The target is the SCP2 domain-containing protein from Wenzhouxiangella marina, possibly just one domain of it.

Target sequence: MPSHFHPDKIRDINATVRYVITGQGVWNITVSGGRVIVDQSDRPADATITMSAEDFMGLQSGTLNPMTAFMAGRVAIQGDLDTVLRFQSVFGQ

Starting nanobody, numbered sequentially along the chain: QVQLVESGGGLVQAGGSLRLSCAVSGRTSSISLIGWFRQAPGKEREFVAGIFLLNDSTYVADSAKGRFTISRDNAKNSVYLQMDSLKPEDTALYYCAAMRSRGYYGRNPEKIFSYWGQGTQVTVSS

Predicted complex (target, then binder):
């Protein structure tokens, strides 16, 4: 999931985003106190992102632009969109 | 609760330029994305460009890439659509729209834009 982790960008983030990767599984990524925790528990999240495994790989590799994917309806987001954007800036290239 | 007012439309010759403005007022803290849509007579409304207010990330639809630029001025609470190299097929009613920062954003995100301006007409003559 986090291919390019940027510690200096996460100090002000306190949130959980749930990633539902169709056919692969469900992961929670929690950023709190400058730390990143990954788990698969059934707990509340500030946002849930649902996408295909192919689209997830494209986002990870940088071959799929996050804004393009969102506006084309390739990802579904429930909850706090700004939190999703903050996570993208931390875990992107 | 959020108000959007477009301006800057008009008549322009093909190849020309025009800048649209969207003045945003009200409870703007609840807004995550401001975008421009357009609708030509007899056609469906289409997304043109958008800007995320958190980080100024932008998207321009394929039909307008290389010709249109979206930007904003935080001091004036305004979002701009700079349109260059205009073509007759760009003729349409242009709308500014805003998306809430919390909600469900499914397979058709343009249907979840909660706030809309009344539109400004752009007419490109050949």
């Amino acid at each position: 999931m986090p291919s390019h982790f940027h510690p200096d960008k996460i100090r002000d983030i306190n949130a959980t985003v749930r990633y539902v990767i169709t056919g692969q599984g469900v992961w929670n990524i929690t950023v709190s106190g400058g730390r990143v925790i990954v788990d698969q528990s059934d707990r509340p999240a500030d946002a849930t992102i649902t996408m295909s495994a192919e689209d997830f790989m494209g986002l990870q590799s940088g071959t799929l632009n996050p804004m393009t994917a969102f506006m084309a309806g390739r990802v579904a987001i429930q909850g706090d969109l700004d939190t999703v954007l903050r996570f993208q800036s931390v875990f992107g290239q | 609760q959020v108000q959007l007012v477009e301006s800057g439309g008009g008549l322009v010759q093909a190849g020309g330029s025009l800048r649209l403005s969207c003045a945003v007022s009200g409870r703007t803290s609840s807004i995550s994305l401001i975008g421009w849509f357009r609708q030509a007579p007899g056609k469906e409304r289409e997304f043109v460009a958008g800007i995320f207010l958190l980080n100024d990330s932008t998207y321009v639809a394929d039909s307008a890439k290389g010709r249109f630029t979206i930007s904003r001025d935080n001091a004036k609470n305004s979002v701009y659509l700079q349109m260059d190299s205009l073509k007759p097929e760009d003729t349409a009613l242009y709308y500014c729209a805003a998306m809430r920062s919390r909600g469900y954003y499914g397979r058709n995100p343009e249907k979840i834009f909660s706030y809309w301006g009344q539109g400004t007409q752009v007419t490109v003559s050949s």

All the structures and binding outcomes that follow were computed, and none was measured.

## Candidate 1: T58S

We began with T58S, in the binder's CDR2, and one would expect this variant to bind just as tightly as the starting design. The change removed a methyl group and kept the hydroxyl. Neither side chain made a steady contact with the target, so there was presumably little to gain or lose. The starting design remained our incumbent, the best design so far.

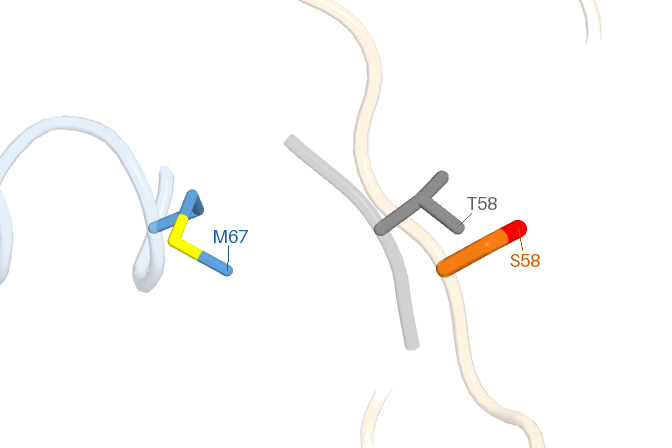
T58S near target M67, with the old side chain in gray, the new one in orange and the target's residues in blue. The close-ups each come from a single predicted structure, whose polar contacts are dashed; some don't hold up in repeat predictions, and the text doesn't count them.

## Candidate 2: S101L

With S101L, in CDR3, the complex was predicted to weaken. The serine had formed a backbone-to-backbone hydrogen bond with target L81, whereas the leucine variant could not be placed on the target with confidence. That left no new contacts to interpret, though a greasy side chain may have been a poor neighbor for the target's acidic D82. We kept the serine.

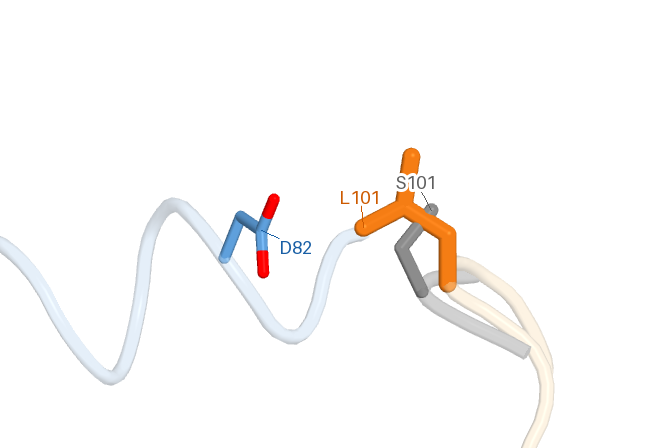
S101L, shown with target D82.

## Candidate 3: Y104F

Relative to the incumbent, Y104F was predicted to bind about the same. This CDR3 tyrosine had rested against Q78 on a target strand, while phenylalanine only grazed I77, Q78 and G79. Elsewhere, binder R107 picked up target A76, and binder F52 lost target F70. The tyrosine's hydroxyl therefore seemed dispensable, but removing it offered no advantage, and Y104 stayed.

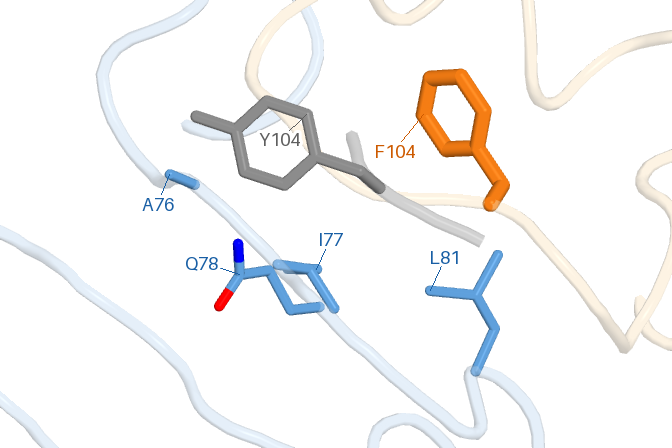
Y104F beside target A76, I77, Q78 and L81.

## Candidate 4: S101Y

Applied to the incumbent, S101Y was predicted to disfavor binding. Where serine had supported the backbone hydrogen bond to target L81, tyrosine, like leucine, gave no reliable bound structure. Both replacements put a sizeable uncharged group near the target's D80 and D82. That may have been the difficulty, although without a trustworthy structure it was only a guess. The incumbent stood.

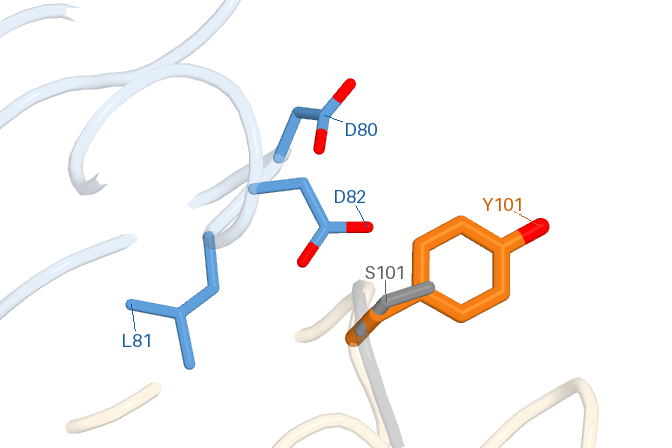
S101Y with target D80, L81 and D82.

## Candidate 5: L54I

Next came L54I, in CDR2, and modelled binding held steady. Isoleucine lay against the same stretch of target helix as leucine had, touching D82, L85 and R86. Binder F52 lost its contact with target F70, and binder Y59 lost target M71, at no evident cost. The site appeared indifferent to where the side chain branched, and we retained leucine.

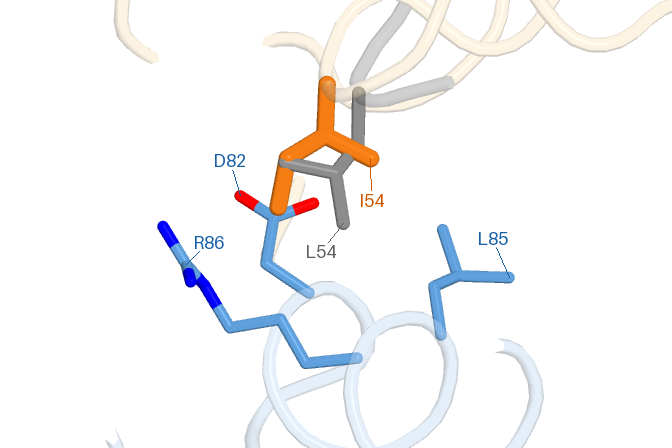
L54I against target D82, L85 and R86.

## Candidate 6: I112M

One would expect the I112M variant to bind much more tightly than the incumbent. The isoleucine, in CDR3, had made no lasting contact with the target. Methionine reached F70 and M71, hydrophobic neighbors on a target helix, and binder G103 also gained a backbone hydrogen bond to target Q78.

Why might this have helped? Methionine is longer, unbranched and flexible, so it could plausibly cover nonpolar surface that isoleucine had left unused, and its sulfur sits well against aromatic rings. This candidate became the incumbent.

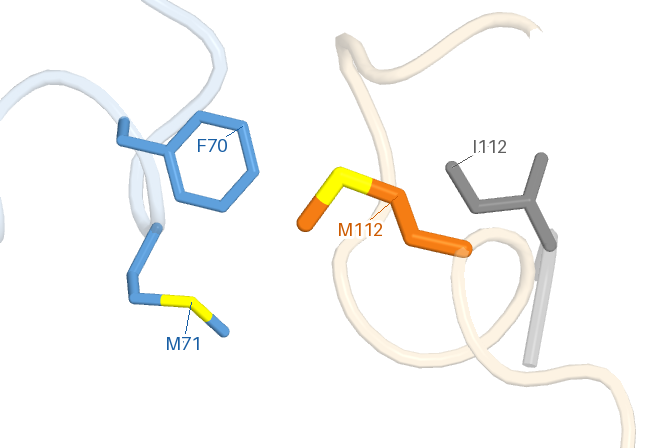
I112M with target F70 and M71.

## Candidate 7: R107G

Owing to R107G, the modelled complex strengthened. In the starting design this CDR3 arginine had hydrogen-bonded to the backbone of target G73, but in the incumbent it only brushed A72 and G73. Glycine brushed G73 alone, so the contacts did not explain the gain. Perhaps the loop turned more comfortably with glycine, or benefited from shedding a long, charged side chain that was doing little. We carried R107G forward alongside I112M.

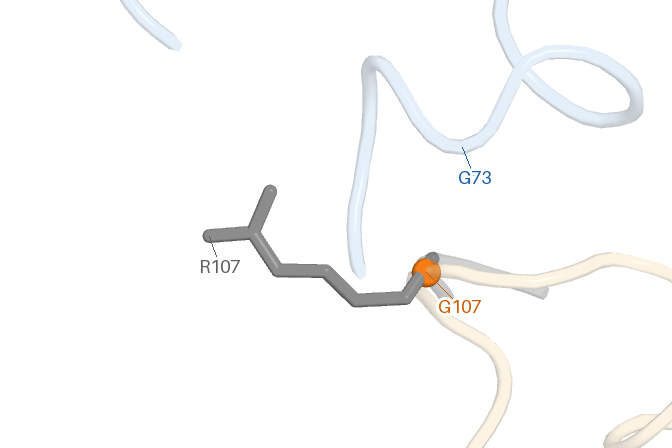
R107G near target G73.

## Candidate 8: G103N

Compared with the incumbent, G103N was expected to bind far worse. This CDR3 glycine had used its backbone to hydrogen-bond with target Q78 and G79. Asparagine kept the bond to G79 but lost the one to Q78, and binder M99 came away from target L81. The two chains ran close together here, and the likely lesson was that a side chain disturbed their fit. Glycine stayed.

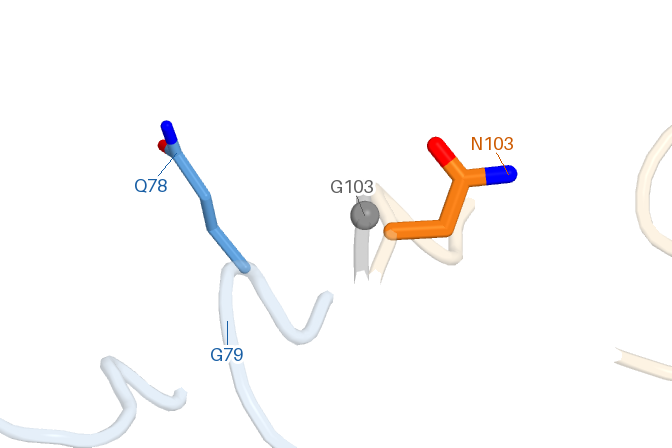
G103N alongside target Q78 and G79.

## Candidate 9: M99Y

In the prediction, M99Y strongly disfavored binding. Tyrosine at this CDR3 position touched target F70 and L81, just as methionine had. The losses lay around it: binder Y59 left target M71, binder R102 stopped packing against target G79, and binder G103 lost its hydrogen bond to target Q78. A broad, rigid ring may have pushed its neighbors out of place even while keeping its own partners. We discarded the change.

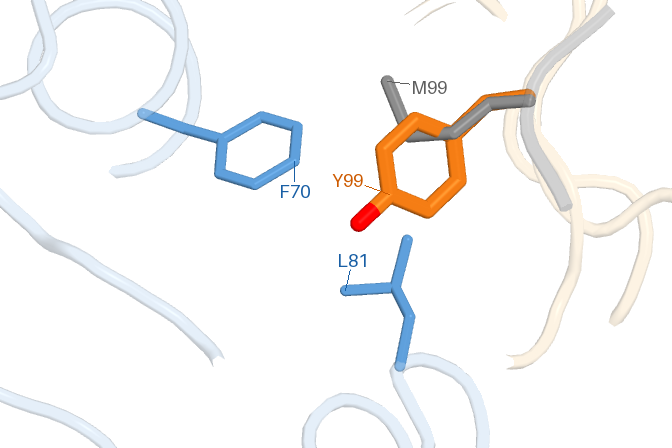
M99Y with target F70 and L81.

## Candidate 10: L54K

We tried L54K, and predicted binding stayed about level. In the incumbent, this CDR2 leucine leaned on target L85 and R86. Lysine gave up that packing and formed a salt bridge with target D82 instead. It looked like an even trade, a reminder that a new charge pair need not pay more than the contact it replaces. L54 remained.

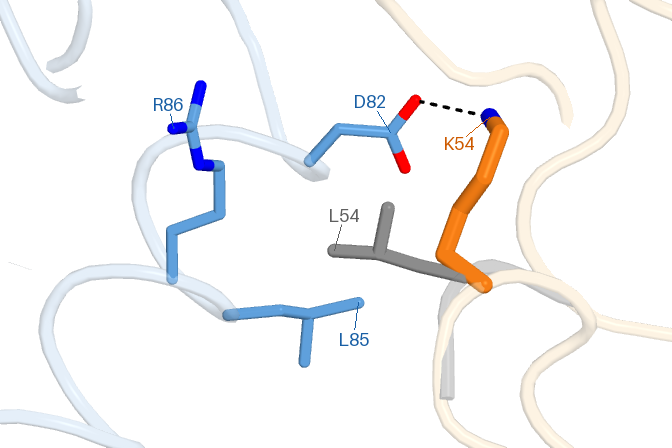
L54K beside target D82, L85 and R86.

## Candidate 11: S32K

The S32K variant would be expected to bind much more weakly than the incumbent. This CDR1 serine had nestled against target L81 and hydrogen-bonded to D82. With lysine, no dependable binding arrangement emerged. You might have thought a positive charge would suit the aspartate, but the site may have had room only for a short hydrogen-bonding group. We kept S32.

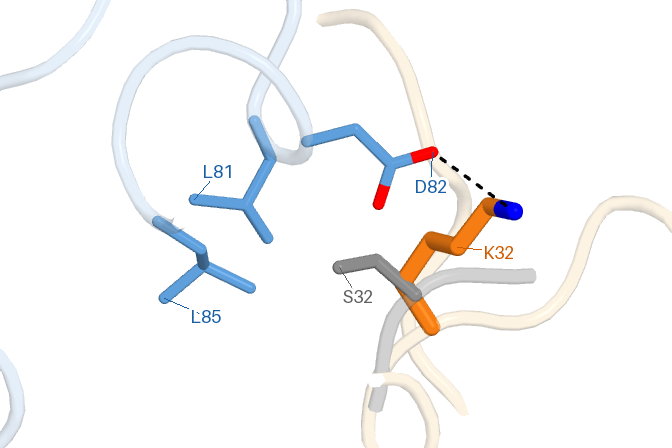
S32K with target L81, D82 and L85.

## Candidate 12: M99L

With M99L, the computed complex remained about as stable as before. Leucine held on to target F70 but lost methionine's contact with L81, while binder R102 gained packing against target D80. Set beside the tyrosine result, this suggested that the CDR3 site accepted a medium-sized aliphatic side chain much more readily than a large ring. Methionine stayed in the incumbent.

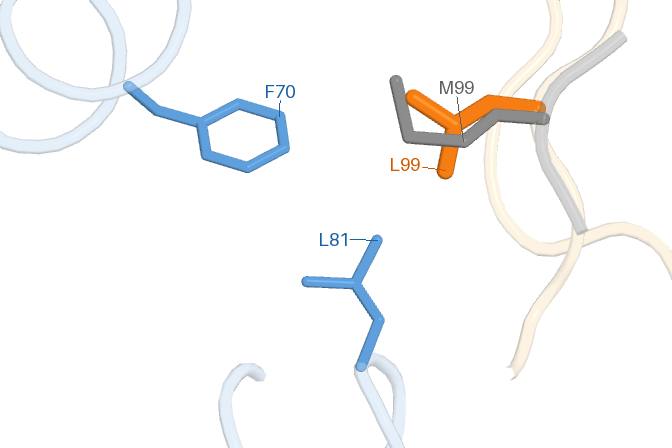
M99L next to target F70 and L81.

## Candidate 13: P109F

Relative to the incumbent, P109F was predicted to bind better. The CDR3 proline had touched only target M71, whereas phenylalanine covered both F70 and M71. Binder R102 also gained a salt bridge with target D80, while binder Y59 lost target T68. The phenyl ring plausibly buried more of the same hydrophobic patch that binder M112 had reached. P109F joined I112M and R107G in the new incumbent.

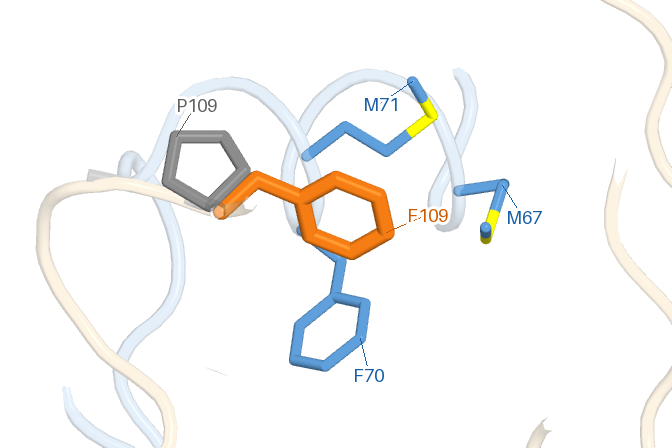
P109F against target M67, F70 and M71.

## Candidate 14: G103I

Applied to that incumbent, G103I was predicted to disfavor binding heavily. Isoleucine kept the backbone bond to target G79 and even added packing against L81, but it lost glycine's hydrogen bond to Q78. Three other CDR3 residues suffered too: M99 left target L81, R102 lost its salt bridge to target D80, and Y104 left target A76. A polar and a nonpolar replacement had now both fared badly, which pointed to a need for glycine's small size or backbone freedom. We kept it.

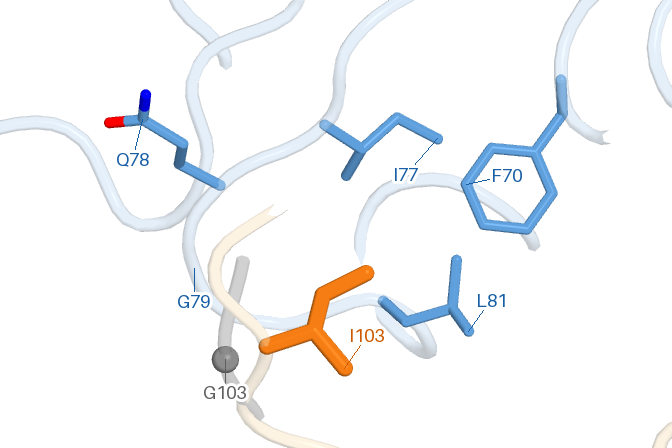
G103I among target F70, I77, Q78, G79 and L81.

## Candidate 15: Y59I

We then tried Y59I, in CDR2, and computed binding hardly moved. Isoleucine sat against target M67 and M71, the same partners that tyrosine had. These methionines apparently asked for nonpolar contact, with no particular need for a ring or a hydroxyl. With nothing gained, the incumbent kept Y59.

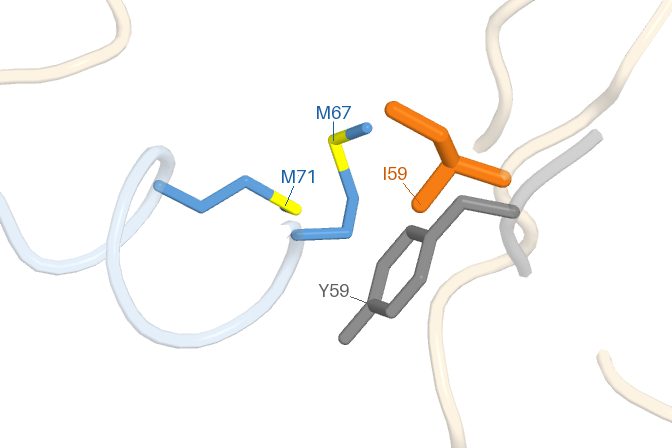
Y59I with target M67 and M71.

## Candidate 16: F109H

One would expect F109H to leave the binder holding the target far more weakly than the incumbent did. Histidine still touched target M71 and added a hydrogen bond to its backbone, but it lost phenylalanine's contact with F70. Binder L33 and F52 gained contact with target M71, while binder Y59 lost target M67. A smaller, polar ring seemed a poor match for this oily surface, even with the hydrogen bond. F109 stayed.

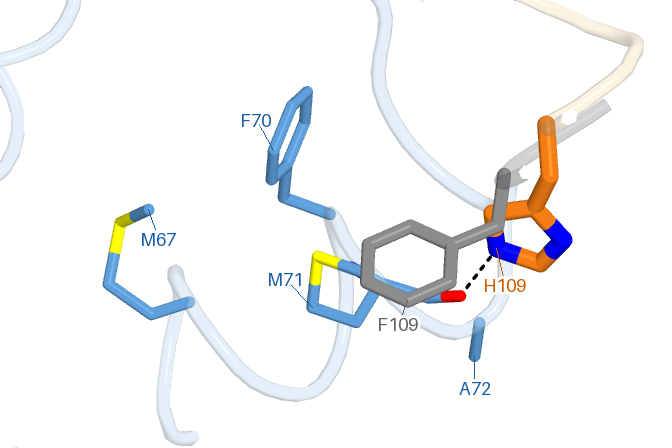
F109H near target M67, F70, M71 and A72.

## Candidate 17: F109L

Owing to F109L, the predicted complex weakened. Leucine kept target M71 but no longer reached F70, and binder F52 gaining contact with F70 evidently did not compensate. Being hydrophobic was apparently not enough at this CDR3 position, since leucine, like the original proline, covered only one of phenylalanine's partners. We passed over this candidate.

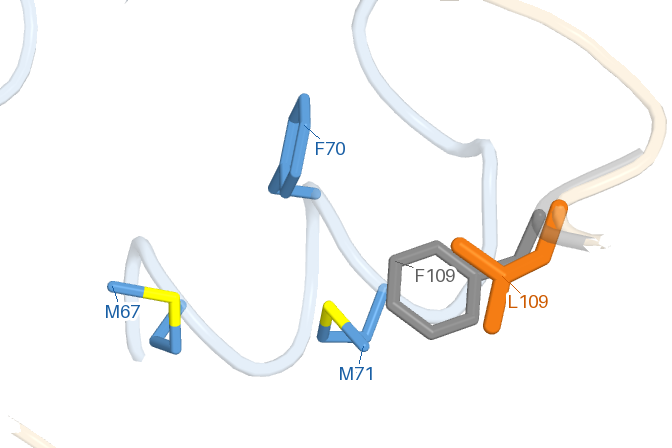
F109L with target M67, F70 and M71.

## Candidate 18: S101K

Compared with the incumbent, S101K was expected to bind about the same. Lysine preserved serine's backbone hydrogen bond with target L81, and it both lay against D82 and formed a salt bridge with it. Size alone was therefore unlikely to explain the leucine and tyrosine results, although those came from an earlier incumbent. A flexible chain with a complementary charge seemed acceptable where those uncharged groups had not been. It brought no clear gain, so serine remained.

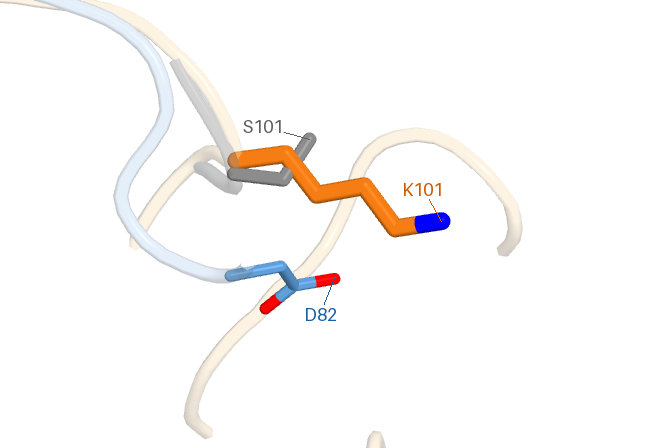
S101K beside target D82.

## Candidate 19: F109W

Applied to the incumbent, F109W sharply disfavored binding in the model. Like histidine, tryptophan touched target M71 and hydrogen-bonded to its backbone, but gave up F70. Binder M112 lost target F70 as well, although binder F52 gained it. The larger ring may have sat differently and displaced the methionine. Of the residues we saw at 109, only phenylalanine spanned both F70 and M71, and we kept it.

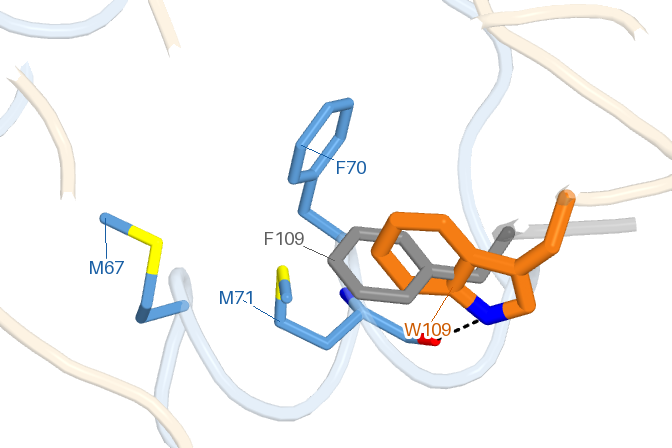
F109W against target M67, F70 and M71.

## The best design

The best design carried I112M/R107G/P109F, all in CDR3. It was predicted to bind far better than the starting nanobody, and its interface was modelled with confidence.

Final sequence: QVQLVESGGGLVQAGGSLRLSCAVSGRTSSISLIGWFRQAPGKEREFVAGIFLLNDSTYVADSAKGRFTISRDNAKNSVYLQMDSLKPEDTALYYCAAMRSRGYYGGNFEKMFSYWGQGTQVTVSS

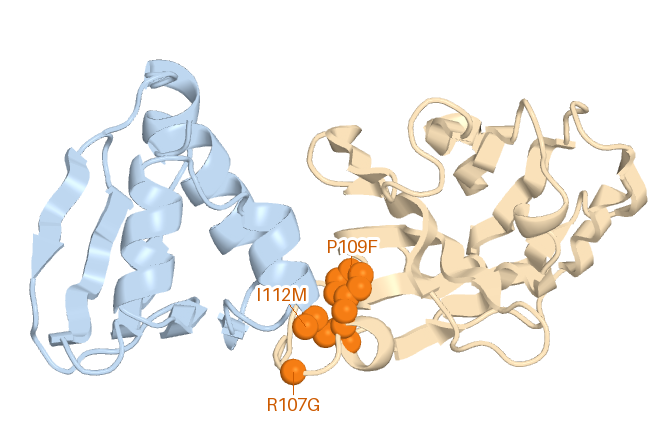
The whole final complex, with the target in pale blue, the binder in pale orange and the side chains that differ from the start as orange spheres.

## What this target wants

So what did the predictions favor? First, they favored nonpolar coverage of the target's helical patch at M67, F70 and M71. Binder F47, F52, Y59, M99, Y105, F109 and M112 all lay against it, and both gains that added packing there involved target F70. On the binder, the preferences were methionine at 112, phenylalanine at 109, methionine or leucine at 99, and tyrosine or isoleucine at 59.

Second, they favored an undisturbed CDR3 backbone along the target's strand and the residues following it. Binder S101, G103 and Y105 made backbone hydrogen bonds with target L81, G79 and I77, respectively, and binder R102 paired with target D80. Position 103 needed glycine, 104 accepted either aromatic residue we saw, and 107 did better as glycine than as arginine.

Third, around target D82 they favored a small hydrogen-bonding serine at binder position 32, and serine or lysine at 101. Position 54 was more forgiving, taking leucine, isoleucine or lysine.

The models argued against adding a side chain at 103, tyrosine at 99, lysine at 32, leucine or tyrosine at 101, and histidine, leucine or tryptophan at 109. In particular, a new hydrogen bond at 109 did not make up, in predicted binding, for losing the packing against target F70.